Client: The target is a peroxiredoxin family protein from Bacillales.

Target sequence: MEKKKVVVMALHDQLESAYPPLNVAVGAASSGADVILAFSRRGVNILDKRYVSVPSEDLEYLSNALNDFGVSSVHDLLGIAVEMGAQLYVVDLDVNDRFDFIHPAEQVPIKWLLNEAASADLFMHF

Starting minibinder: MRTIRIETRPFKNENGDDLVLATFYIEGDGRRREQEAIMKEESADEFLEIIFLFLLFQFILFFLR

Consultant: Every structure and binding outcome here is a computed prediction, not a measurement.

Client: Tighter or looser binding after L61F and F62E?

Consultant: Looser, by prediction. The binder's helical Phe62 lies against the target's Glu16, Tyr19, Pro20, Leu62 and Leu66, while glutamate makes only a backbone hydrogen bond to target Tyr61. Binder Phe61 gains contact with target Leu62 and Leu66, but putting a charge on this mostly oily patch probably costs more.

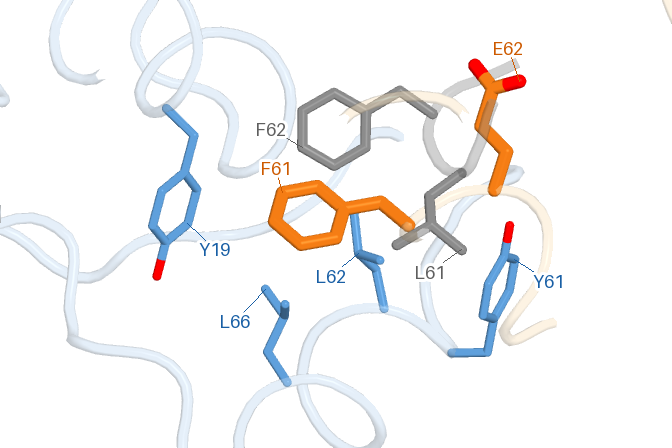
F62E and L61F near target Tyr19, Tyr61, Leu62 and Leu66, with old side chains gray, new ones orange and target residues blue. The close-ups each come from a single predicted structure, whose polar contacts are dashed; the discussion ignores those that don't recur across predictions.

Client: Does the R31M, R65I variant bind less well than the running best?

Consultant: Yes, less well in the model. On the binder's third strand, Arg31 gives up a salt bridge to target Asp58, and methionine touches target Leu59 instead. The binder's last residue moves from target Tyr61 to Ala65, and binder Leu55 loses its contacts. Any of these could contribute.

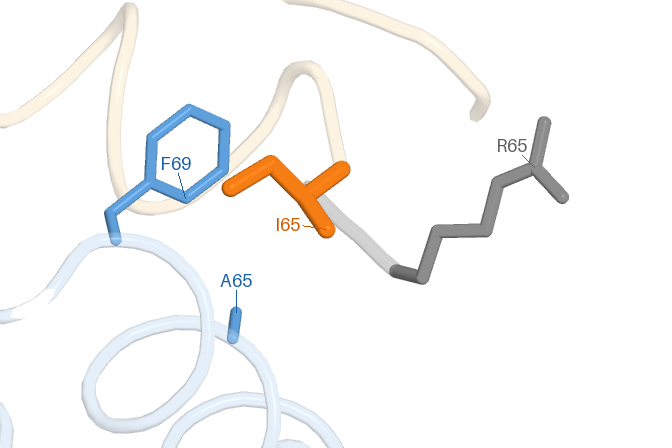
R65I beside target Ala65 and Phe69.

Client: Say whether E36L with F62M hurts or helps binding.

Consultant: It hurts badly in the prediction, leaving no reliable placement for the binder. Its Glu36 only grazed target Met124, so I suspect the loss of the well-seated Phe62 ring, though neither edit is isolated.

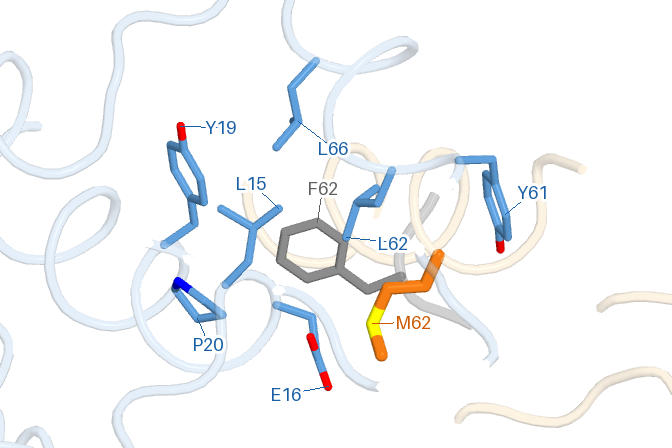
F62M with target Glu16, Tyr19, Pro20, Leu62 and Leu66.

Client: Evaluate the effect of F47L and F54A on affinity.

Consultant: Predicted affinity increases, making this the running best. Both helix residues shrink. Leu47 keeps target Asp121 and Leu122 but releases Lys4 and Val6, while Ala54 meets target Asn23 and Val24 rather than Asn23 and Gly27. Less bulk may let the helix settle, since binder Phe57 and Leu61 now reach target Leu66, although binder Gln58 loses its hydrogen bond to target Asn23.

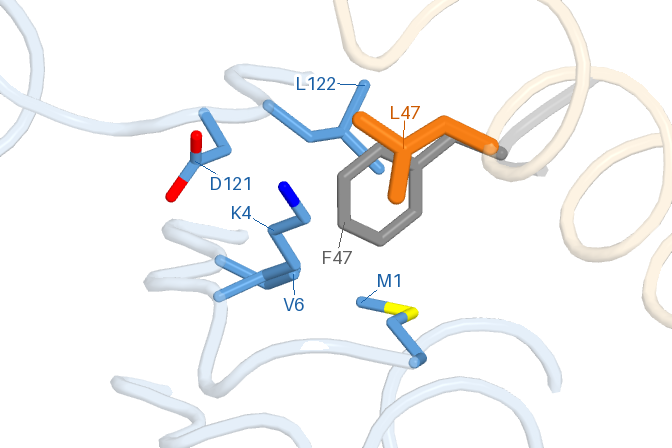
F47L among target Lys4, Val6, Asp121 and Leu122.

Client: Quick question: do I38K and L61R improve binding?

Consultant: No, it is predicted to worsen. Binder residue 38 still pairs with target Phe123 through the backbone. But Arg61 leaves the target's Leu62 and Leu66, the binder shifts, and its Phe57 loses contacts. Those leucines probably make a poor home for a charge.

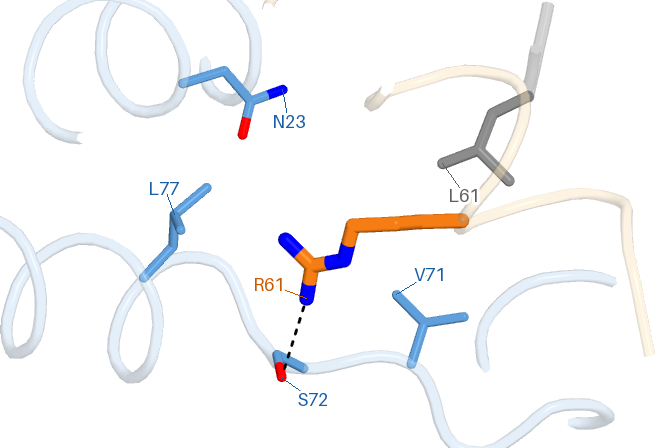
L61R near target Asn23, Val71, Ser72 and Leu77.

Client: Tighter or looser after Q35Y and L61F?

Consultant: Tighter, as modelled, so both join the running best. The binder's Tyr35 covers target Met124 and Phe126 as glutamine did, without the hydrogen bond to the target's His125 backbone. Its Phe61 trades target Leu62 for Phe69 and Val71 while keeping Leu66, and its Phe24 gains target Met124. Rings plausibly suit both hydrophobic patches, but the credit can't be divided.

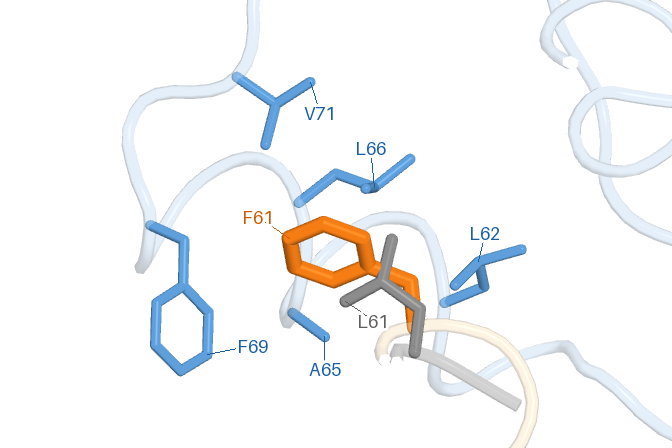
L61F beside target Leu66, Phe69 and Val71.

Client: Does the A54G, L64W variant bind less well?

Consultant: No, about as well by prediction, and the running best stays. The binder's Gly54 replaces contact with target Asn23 and Val24 by a backbone hydrogen bond to Asn23. Its Trp64 spreads beyond target Phe69 onto Tyr61 and Ala65. Glycine's tendency to destabilize helices might offset that extra coverage.

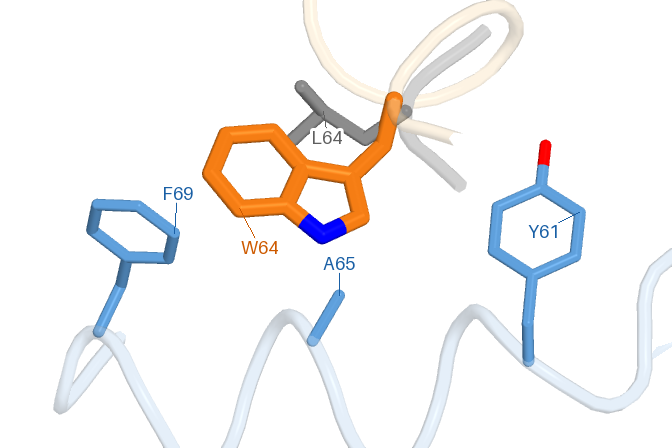
L64W with target Tyr61, Ala65 and Phe69.

Client: Do S43A and E46S hurt or help?

Consultant: They hurt predicted binding. Early in the binder's helix, Ser43 hydrogen-bonds to target Lys4 and Asp121, which alanine cannot do without a hydroxyl. The shorter Ser46 also loses glutamate's contact with target Met1. The missing hydrogen bonds seem the likelier cost.

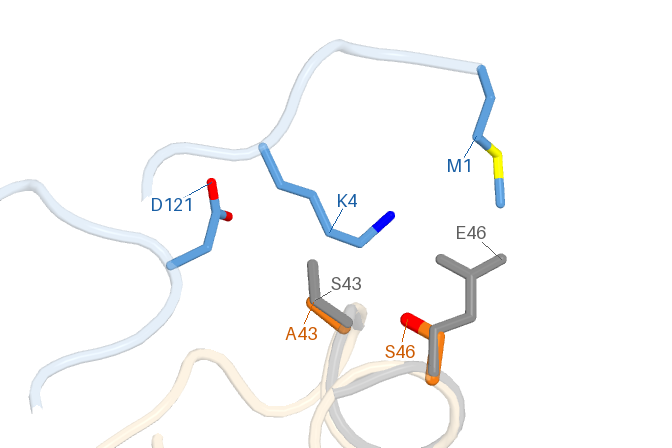
S43A and E46S near target Met1, Lys4 and Asp121.

Client: What do K40R and L55V do to affinity?

Consultant: Computed affinity decreases. The binder's Arg40 keeps the backbone pairing with target Asp121 but not lysine's salt bridge, despite having the same charge. In the helix, Val55 falls short of target Phe126, which leucine reached. Either loss could matter.

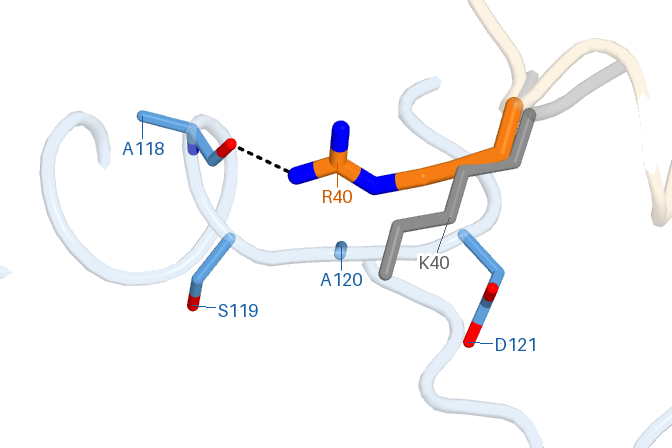
K40R beside target Ser119, Ala120 and Asp121.

Client: Do I38L and F61Y make it bind better?

Consultant: No, worse in the model. Binder residue 38 again keeps its backbone bond to target Phe123. The binder's Tyr61 holds target Leu66 and Phe69, exchanges Val71 for Leu62, and adds a backbone hydrogen bond to the target's own Tyr61. Its hydroxyl may be unwelcome here, but the contacts don't clearly explain the drop.

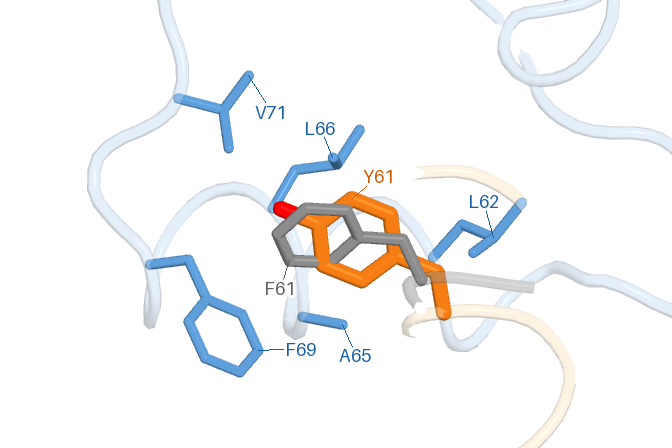
F61Y among target Leu62, Leu66, Phe69 and Val71.

Client: Tighter or looser with E46Q and F61L?

Consultant: Neither, really, by prediction, so they aren't kept. The binder's Gln46 touches target Met1 just as glutamate did. Its Leu61 leaves target Phe69 and Val71 but contacts Leu62 and Leu66, with a backbone hydrogen bond to target Tyr61. Leucine seems an adequate hydrophobic substitute.

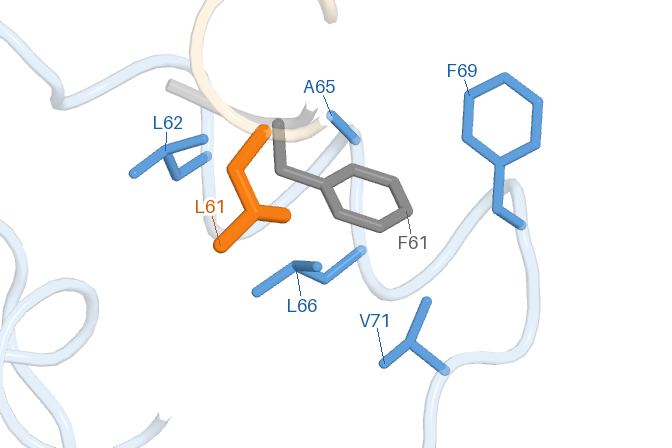
F61L with target Leu62, Leu66, Phe69 and Val71.

Client: Does the E42T, L64F variant bind less well than the running best?

Consultant: No, it is expected to bind about as well, and the running best stands. Thr42 removes a binder negative charge close to target Asp121, while Phe64 loses leucine's touch on target Phe69. These may cancel, or both may matter little.

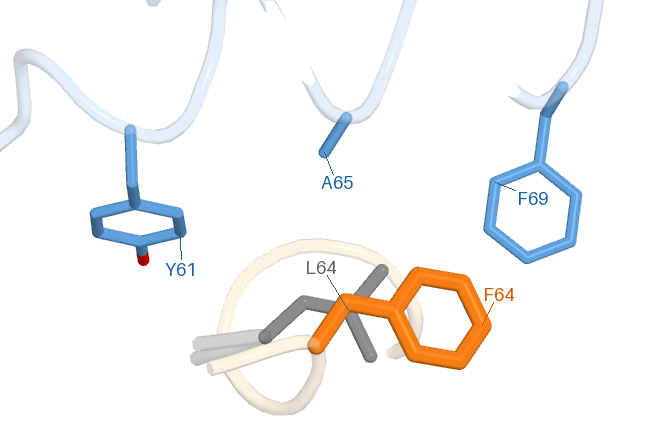
L64F near target Tyr61, Ala65 and Phe69.

Client: Say whether A54L with F61W hurts or helps.

Consultant: It hurts predicted binding greatly. The binder's Leu54 keeps only target Val24, and its Trp61 only target Phe69. Farther away, binder Phe24 and Tyr35 lose target Met124. The added bulk may prop the helix away from the target, though either edit could be responsible.

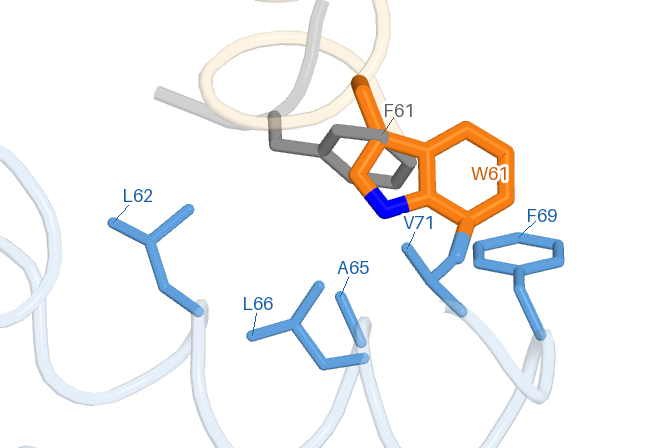
F61W beside target Leu66, Phe69 and Val71.

Client: Evaluate E46Q with Q58T.

Consultant: Modelled affinity increases, giving a new running best. The binder's Gln58 touched only target Pro20, whereas Thr58 adds Tyr19 and a hydrogen bond to Asn23, suiting a partly polar surface. Binder Phe59 also gains target Pro20, though binder Phe57 loses contacts. Gln46 merely brushes the target and appeared in a neutral pair earlier, so threonine probably drives the gain.

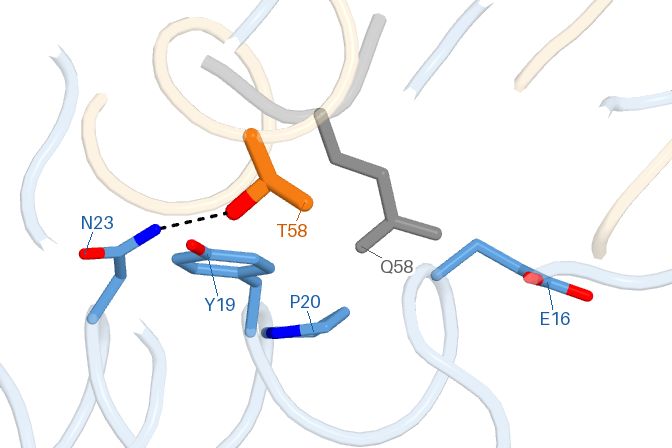
Q58T with target Tyr19, Pro20 and Asn23.

Client: Quick question: do K40Y and I51Q improve binding?

Consultant: No, predicted binding is far worse, and no trustworthy complex emerges. Tyrosine cannot replace the salt bridge from binder Lys40 to target Asp121, and glutamine puts a polar group where binder Ile51 rested on target Leu122 and Met124. Both are plausible causes.

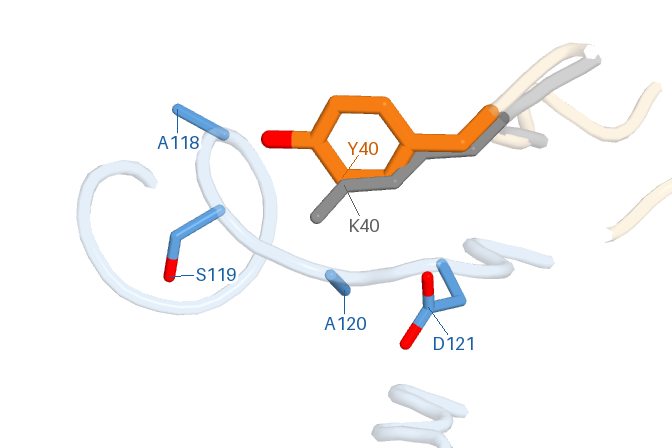
K40Y near target Ser119, Ala120 and Asp121.

Client: Tighter or looser after E14D and L47F?

Consultant: Neither, in the model, so the running best is unchanged. The binder's loop residue 14 makes no lasting target contact either way. Its Phe47 regains target Lys4 and Val6, and its Glu42 forms a salt bridge to Lys4, but its Ser43 loses target Asp121 and its Leu55 loses target Phe126. This even trade hints that the earlier gain owed more to F54A than to F47L.

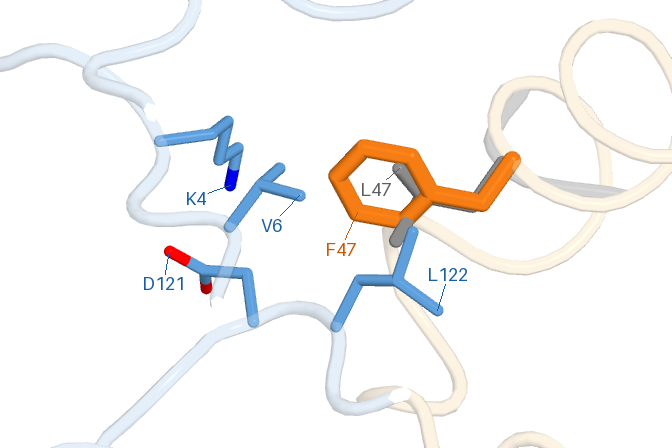
L47F among target Lys4, Val6, Asp121 and Leu122.

Client: Does the L47F, F59L variant bind less well?

Consultant: Yes, less well by prediction. The binder's Phe47 makes the same trade, but now its Leu59 loses the ring's contact with target Pro20, and its Thr58 loses target Tyr19. Since L47F looked neutral just before, F59L is the likely cause; aromatic rings often sit well against proline.

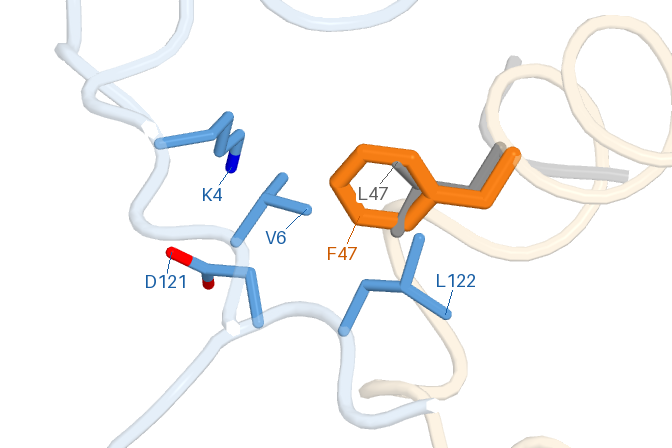
L47F with target Lys4, Val6, Asp121 and Leu122.

Client: Which design comes out best overall?

Consultant: The one from round 14, carrying Q35Y, E46Q, F47L, F54A, Q58T and L61F. Its interface is confidently modelled, and it is predicted to bind far better than the start.

Final sequence: MRTIRIETRPFKNENGDDLVLATFYIEGDGRRREYEAIMKEESADQLLEIIFLALLFTFIFFFLR

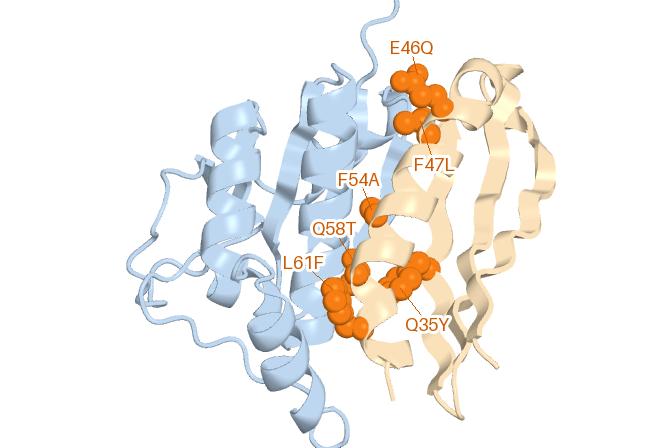
The whole final complex, with the target pale blue, the binder pale orange and side chains that differ from the start as orange spheres.

Client: What does this target want from a binder?

Consultant: The predictions favor a strand paired with the target's backbone at Asp121 and Phe123, through binder residues 40 and 38, beside a largely hydrophobic helix. Binder Lys40 and Ser43 supply the charge and hydroxyl for target Asp121, with the serine also bonding to target Lys4. Binder Tyr35, Ile51, Leu55 and either leucine or phenylalanine at 47 cover the target's Leu122, Met124 and Phe126.

Along the binder's helix, they favor a small residue at 54, threonine at 58 facing target Asn23, phenylalanine at 59 and 62, and phenylalanine or leucine at 61 against target Leu66. Binder positions 14, 42 and 64 look more forgiving.

Since edits came in pairs, the cautions are inferences: avoid charges at binder positions 61 and 62, bulk at 54, tyrosine or tryptophan at 61, a polar residue at 51, and replacing Lys40, Ser43 or Phe62.